The target is a ferredoxin from unclassified Theionarchaea.

Target sequence: MRLQVNQAQCMGCRICEMVCGADSTSFNPARAKIRIREPLYEHPLVRVCYQCESPECVEACPTEALYKTETMIAFDKEKCISCFSCSESCPYDAIFTYEEYPLKCDLCGGEPLCMRYCPRGVFTLVEGFYAGGE

Starting antibody Fv, with each chain numbered sequentially: VH: EVQLVQSGAELKKPGESLKISCKASGYSSDVRTIVWVRQMPGEGLEWMGSIEARLLDTRYSLSFEGRVTFSVDKSTTTAYLQWSSLKVSDSAIYYCARERMLSPRITYLDPWGQGTLVTVSS VL: DIVMTQSPSSLSASVGDRVTITCRASQSVDTYLNWYQQKPGKAPKVLIYAASTLLSGIPSRFSGSGSGSHFTLTISSLQPEDFATYYCQETYDEGDQTFGQGTKVEIK

The predicted pose of the binder on its target:
Amino acid sequence: MRLQVNQAQCMGCRICEMVCGADSTSFNPARAKIRIREPLYEHPLVRVCYQCESPECVEACPTEALYKTETMIAFDKEKCISCFSCSESCPYDAIFTYEEYPLKCDLCGGEPLCMRYCPRGVFTLVEGFYAGGE
Amino acid sequence: EVQLVQSGAELKKPGESLKISCKASGYSSDVRTIVWVRQMPGEGLEWMGSIEARLLDTRYSLSFEGRVTFSVDKSTTTAYLQWSSLKVSDSAIYYCARERMLSPRITYLDPWGQGTLVTVSS
Amino acid sequence: DIVMTQSPSSLSASVGDRVTITCRASQSVDTYLNWYQQKPGKAPKVLIYAASTLLSGIPSRFSGSGSGSHFTLTISSLQPEDFATYYCQETYDEGDQTFGQGTKVEIK
């Protein structure tokens, strides 16, 4: 499973960052596992984990805190040593840093909030791993 | 695999309160949105509303708003449907179901709980 | 406020028959329509989502078609286990996710 992103539909409203960085007791967009980059004079760019077929972040993780399941790239915080090699290795810059653990999209356990609340329909949940468009 | 297990049948009198449960098992963190559905005896399915467990985004059908309350206990992965004062007309089977979402409008209900029979009679 | 109307309300059919059930929406719901099966005393079960996409594990004799305001569920060769009540549900509305009234398929 992965988020398919229609970049052309994004208006840069950042609702996805807000809902991803929130729960019922706290709100911090810096904890979001998705980020919008707005280069001056350019279209907004959505950055979120692609759920790669050949995940460089898993290869970079020395403790297997990141690992590939049948459905997604999963993260076990109890194995993480906070080295952030995964963030440095991601070719899409889709693993963020803020506190002691890497911020990588986990699909919200199967119901992505960014997809639910995006007013432009930027996100769709699709089956399979990302194999690249190259 | 996710399973939804609902609390047992209830026999109540008008005016009494009631809280029924829907417990998720298998993937406790995977169940984000629970939908409640009523089925009156011999009738079709009625969408009552939904609760999204992370933000507590709660939506009620106009027919049920003010009549029932949805809640969630995140520590036990249990959703609840609650009445403060039952009526005879509340006699029905109540289902919980997980909402799967592939896009904002491409959703479906899978799995369903087994249903809870509520009988309200004086 | 979308009203979903199913027809027929009930039908009688024999094993092996081709059965067609229709669902009509009071306004366009694009392809955002599901089909469910409910056997007596059991919870409903999803068959089809997005008008025509069959869920894994559902027999290929079930198919869905349509868009806009008119949809059909077809059972190409009715089997004994297919005698049940079938419901459509729209998922277009941001509020209520309205079900049709149901269509009961009975043994002739």

All structures and binding effects described here are computed, and none has been measured.

The first variant has lysine in place of heavy Arg32 and arginine in place of heavy Pro104. Arg32 hydrogen-bonds to the backbone of target Cys108 and lies against Glu111, while Pro104 only grazes target Met115 and Phe123. Predicted binding is greatly improved, and both mutations are kept. Lys32 retains only the Glu111 contact, but Arg104 hydrogen-bonds to the backbone of target Cys118 and Pro119 and meets Gly121. These bonds may help, although neither mutation is tested alone.

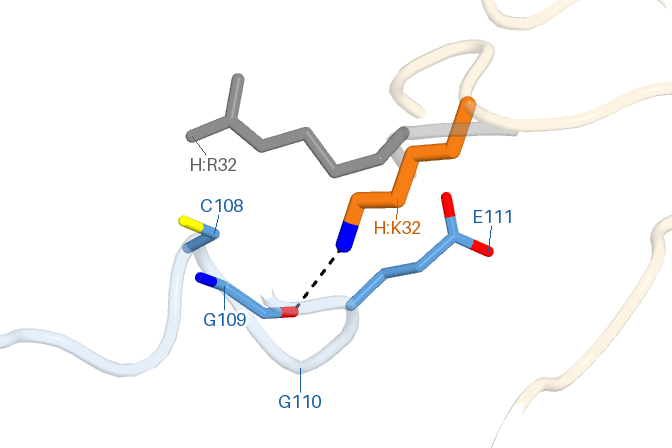
Lysine (orange) in place of heavy Arg32 (gray), with target Cys108 to Glu111 in blue. Only one of the repeated predictions is pictured each time, with dashes for its possible hydrogen bonds; the text goes by what most predictions agree on, which may be fewer bonds.

Aspartate in place of heavy Arg104 reverses the charge beside target Cys118, Pro119 and Gly121. The variant comes out far behind in the prediction. Only the Gly121 contact survives, and the exposed backbone carbonyls of this loop probably favor a positive group over a carboxylate.

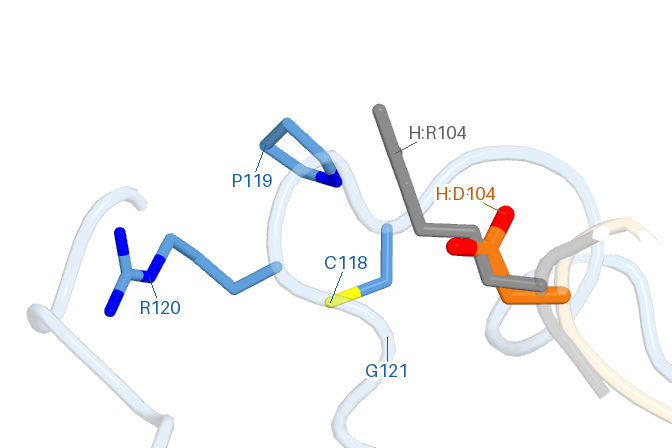
Aspartate in place of heavy Arg104, near target Cys118 to Gly121.

Next come glutamate in place of heavy Leu55, which nestles among target Val19, Ala22, Leu113 and Tyr117, and phenylalanine in place of heavy Leu102, which pairs backbones with target Leu125. Together they are predicted to be very damaging, and the complex cannot be placed reliably. Burying a charge in a hydrophobic patch is a plausible cause, but the phenylalanine may contribute.

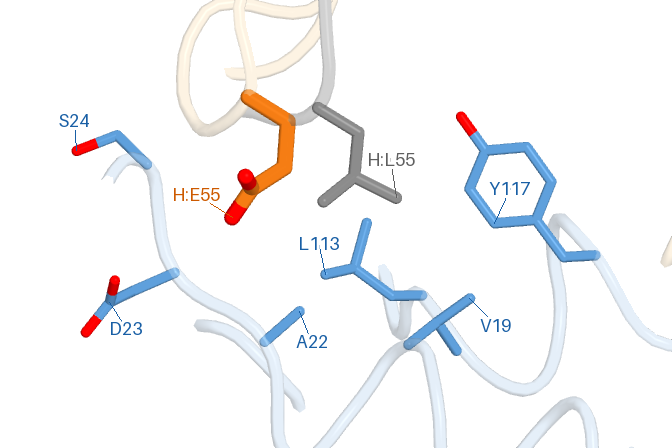
Glutamate in place of heavy Leu55, with target Val19, Ala22, Leu113 and Tyr117.

Leucine in place of heavy Met101, which rests against target Met115 and Arg116, is combined with proline in place of light Asp93, which has no stable target contact. This variant scores below the best design so far. Leu101 keeps the same partners and Pro93 finds none, while heavy Arg104 loses its bond to target Pro119. Either mutation could have shifted the binding loops.

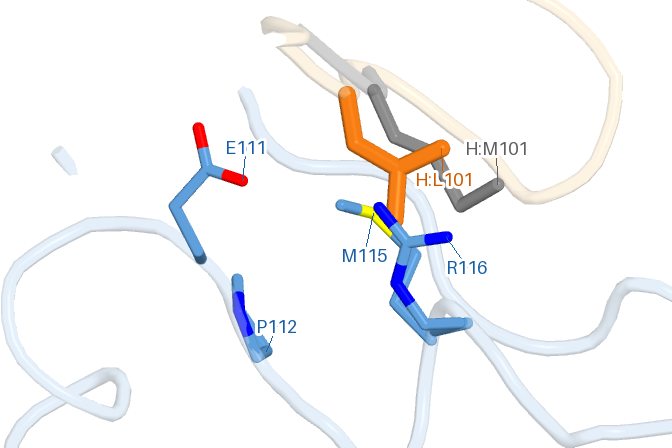
Leucine in place of heavy Met101, near target Met115 and Arg116.

Tyrosine in place of heavy Lys32 alters a residue that touches target Glu111. The prediction puts this variant far ahead, and it becomes the best design so far. The tyrosine itself makes no steady target contact, but heavy Ser29 now hydrogen-bonds to the backbone of target Cys108, and heavy Val31 settles against Cys108 and Glu111. The benefit seems indirect, perhaps a better conformation of CDR-H1.

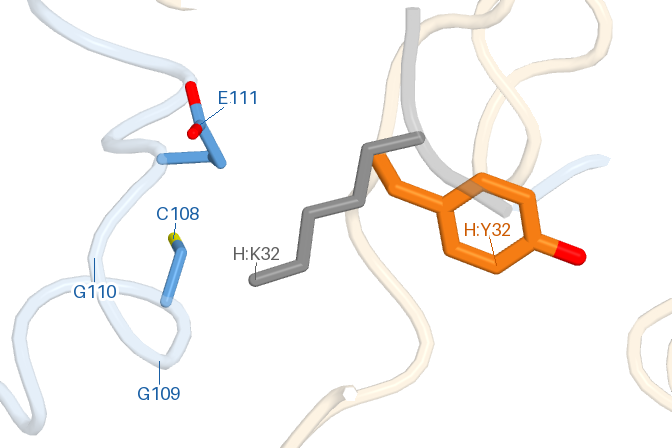
Tyrosine in place of heavy Lys32, near target Cys108 to Glu111.

Valine in place of heavy Leu102 shortens the residue whose backbone pairs with target Leu125. Predicted binding is reduced. The pairing persists, so the contacts do not explain the loss.

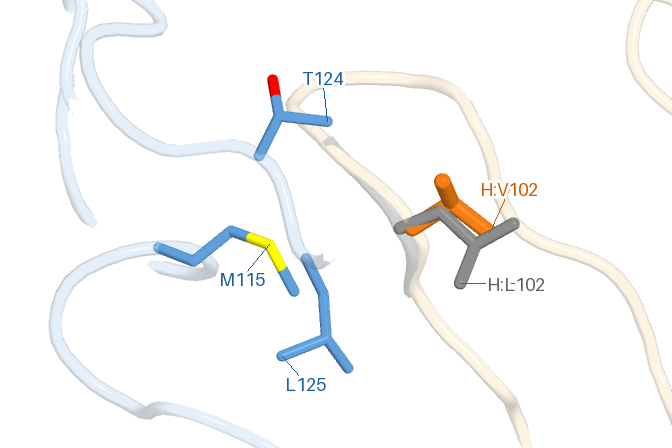
Valine in place of heavy Leu102, with target Met115, Thr124 and Leu125.

Another variant carries leucine in place of heavy Asp57, which hydrogen-bonds to target Tyr117, and histidine in place of heavy Arg98, which brushes target Glu111. Predicted binding is essentially unchanged, and neither is kept. Leu57 touches Tyr117 without the hydrogen bond, while His98 gains one to Glu111 and heavy Arg100 bonds to the backbone of target Gly110. Gains and losses may cancel.

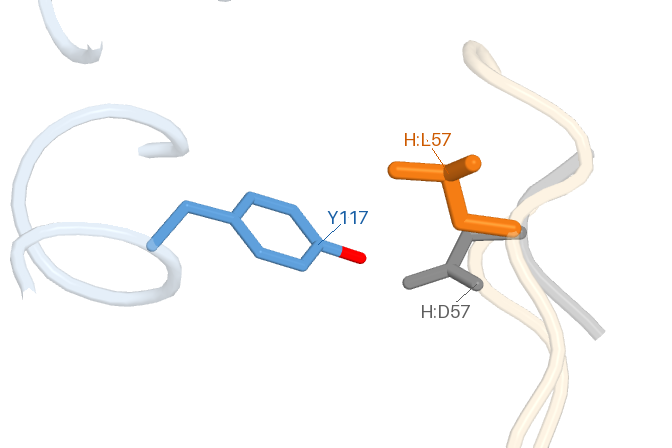
Leucine in place of heavy Asp57, beside target Tyr117.

Histidine in place of heavy Arg54, lysine in place of heavy Arg100 and leucine in place of heavy Met101 are then tried together. Arg54 bonds to the backbone of target Ala22 and Ser24 and touches Asp23 and Leu113. Arg100 forms a salt bridge with target Glu111, and Met101 meets Met115 and Arg116. The combination scores far below the best design so far. His54 and Leu101 preserve their contacts, whereas Lys100 loses the salt bridge despite its charge. Arginine's reach may matter here, though its role is not isolated.

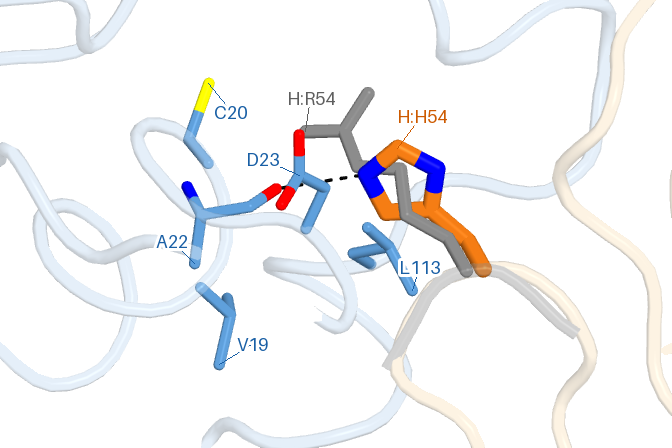
Histidine in place of heavy Arg54, near target Ala22, Asp23 and Leu113.

Glutamine in place of heavy Arg100, the partner of target Glu111, is paired with leucine in place of heavy Met101, beside target Met115 and Arg116. Predicted binding falls sharply. Neutral Gln100 scarcely reaches Glu111, while Leu101 keeps its neighbors. The lost salt bridge is again a likely cause, but every variant containing Leu101 has also fallen behind, so the effects cannot be separated.

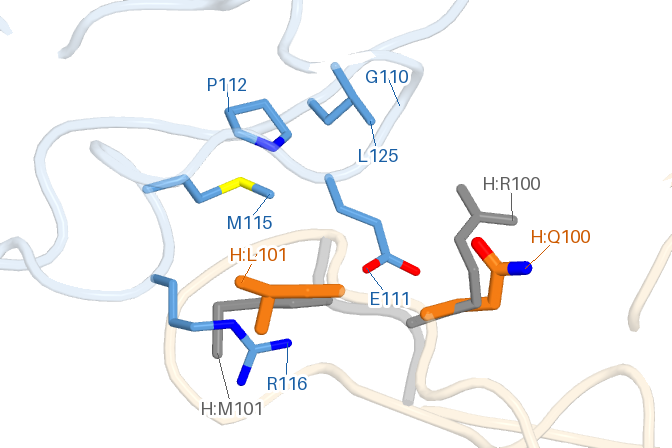
Glutamine in place of heavy Arg100 and leucine in place of heavy Met101, near target Glu111, Met115 and Arg116.

Serine in place of heavy Leu55 changes the side chain lying among target Val19, Ala22, Asp23, Leu113 and Tyr117. This single mutation is predicted to be severely damaging, leaving no dependable binding arrangement. A small polar residue presumably cannot cover this largely nonpolar patch, which marks Leu55 as a likely anchor.

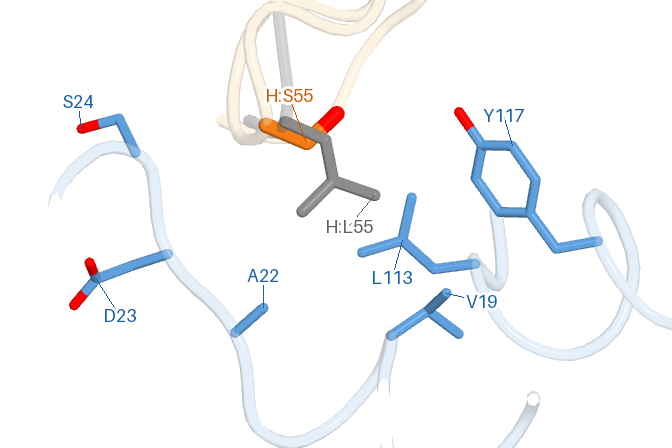
Serine in place of heavy Leu55, with target Val19, Ala22, Asp23, Leu113 and Tyr117.

Isoleucine in place of heavy Ser29 is tested with tyrosine in place of heavy Arg104. The old residues hydrogen-bond to the target backbone at Cys108 and Pro119, respectively. The pair comes out well behind in the prediction. Both bonds disappear, Tyr104 touches only target Gly121, and heavy Val31 loses its contacts with target Cys108, Glu111 and Leu113. A displaced CDR-H1, the missing charge at heavy position 104, or both could be responsible.

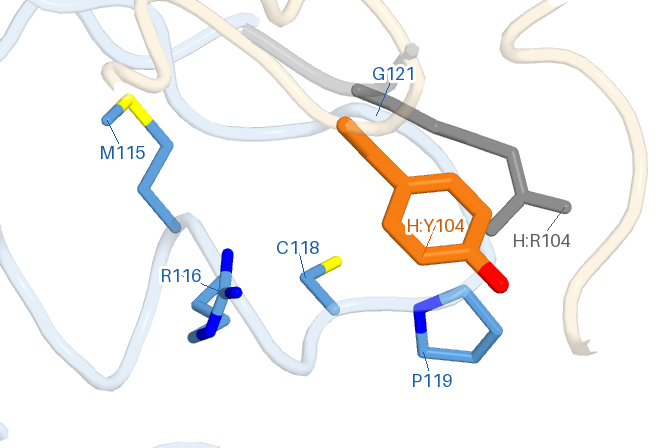
Tyrosine in place of heavy Arg104, near target Cys118, Pro119 and Gly121.

Glycine in place of heavy Leu102 removes the side chain from the residue paired with target Leu125. Predicted binding is much reduced. The backbone pairing vanishes, Gly102 only skims target Met115, and heavy Met101 shifts toward target Glu111 and Pro112. Glycine probably leaves CDR-H3 too flexible to hold its position.

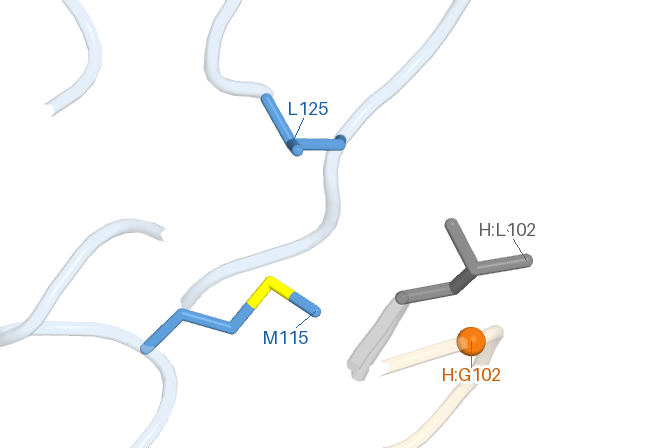
Glycine in place of heavy Leu102, with target Met115 and Leu125.

A further variant has tryptophan in place of heavy Arg54, asparagine in place of heavy Arg98 and tyrosine in place of heavy Leu102. The originals respectively engage target Ala22 to Ser24 and Leu113, graze Glu111, and pair with Leu125. The set is predicted to be tolerated, without a clear gain, and is not retained. Trp54 keeps its contacts except the Ser24 bond, Asn98 has no steady partner, and Tyr102 both pairs with Leu125 and leans against it. Heavy positions 54 and 102 appear to have room for aromatic rings, at least in this combination.

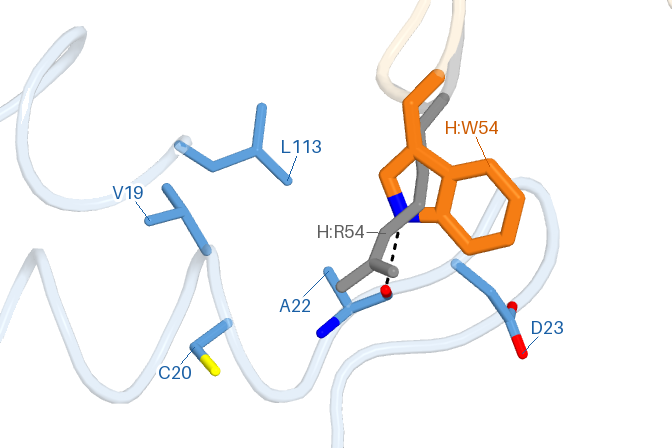
Tryptophan in place of heavy Arg54, near target Ala22, Asp23 and Leu113.

Asparagine in place of heavy Arg59, lysine in place of heavy Arg98 and alanine in place of heavy Ser103 follow. The arginines only brush target Tyr117 and Glu111, respectively, and Ser103 rests against target Thr124. This variant scores above the best design so far, and all three mutations are carried forward. Asn59 has no stable contact and Ala103 still meets Thr124, but Lys98 forms a salt bridge with Glu111. Heavy Arg100 and Met101 also gain hydrogen bonds to target Gly110 and Glu111. This richer polar network may explain the gain, though no single mutation can be credited.

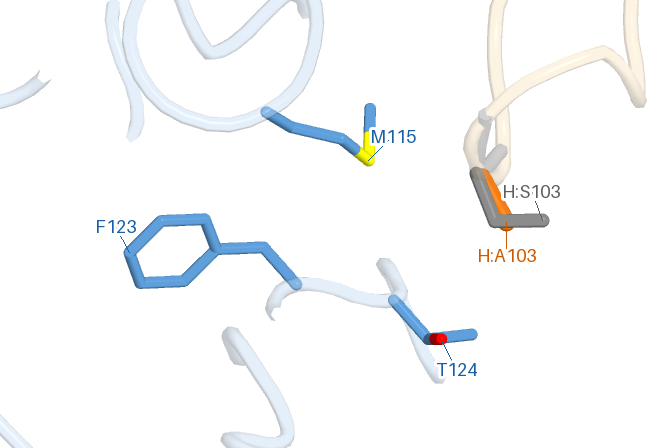
Alanine in place of heavy Ser103, with target Met115, Phe123 and Thr124.

Lysine in place of heavy Arg104 alters the residue that bonds to the backbone of target Pro119 and touches Gly121. Predicted binding stays about the same, and arginine is retained. Lys104 keeps only the Gly121 contact. Since aspartate fares so much worse, positive charge seems to matter more here than the particular hydrogen bond.

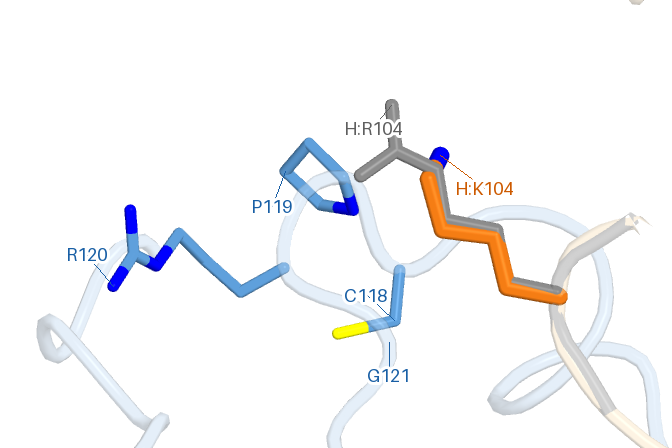
Lysine in place of heavy Arg104, near target Cys118 to Gly121.

The best design overall has heavy Tyr32, Asn59, Lys98, Ala103 and Arg104, with the light chain unchanged. It comes out far ahead of the starting design in the prediction, with a confidently modelled interface.

Final sequence: VH: EVQLVQSGAELKKPGESLKISCKASGYSSDVYTIVWVRQMPGEGLEWMGSIEARLLDTNYSLSFEGRVTFSVDKSTTTAYLQWSSLKVSDSAIYYCAKERMLARRITYLDPWGQGTLVTVSS VL: DIVMTQSPSSLSASVGDRVTITCRASQSVDTYLNWYQQKPGKAPKVLIYAASTLLSGIPSRFSGSGSGSHFTLTISSLQPEDFATYYCQETYDEGDQTFGQGTKVEIK

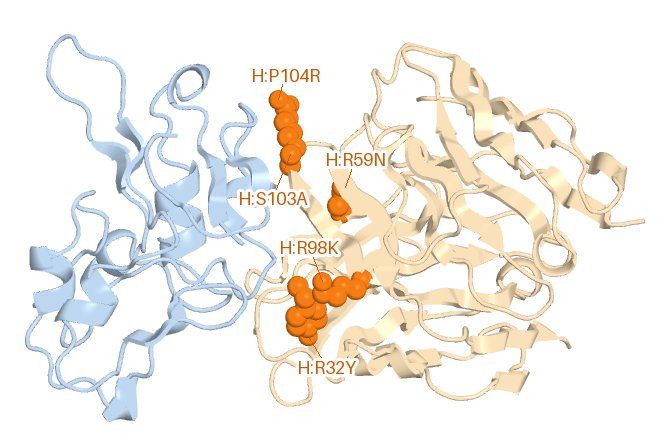
The final complex, with the target pale blue, the binder pale orange and the side chains that differ from the start as orange spheres.

The predictions favor an interface carried by the heavy chain. Heavy position 55 needs a hydrophobic side chain such as leucine against target Val19, Ala22 and Tyr117. Positive residues suit the stretch from target Glu111 to Gly121, with heavy Lys98 and Arg100 at Glu111 and arginine or lysine at heavy position 104, while heavy Glu99 pairs with target Arg116. Heavy position 102 should keep its backbone pairing with target Leu125 and carry a sizeable side chain, leucine or possibly tyrosine. Tyrosine is favored at heavy position 32, apparently because it lets heavy Ser29 and Val31 meet target Cys108. The predictions argue against small polar or charged residues at heavy position 55, aspartate at 104, and glycine or valine at 102. They also suggest leaving heavy Ser29, Arg100 and Met101 alone, though that evidence comes only from combined mutations.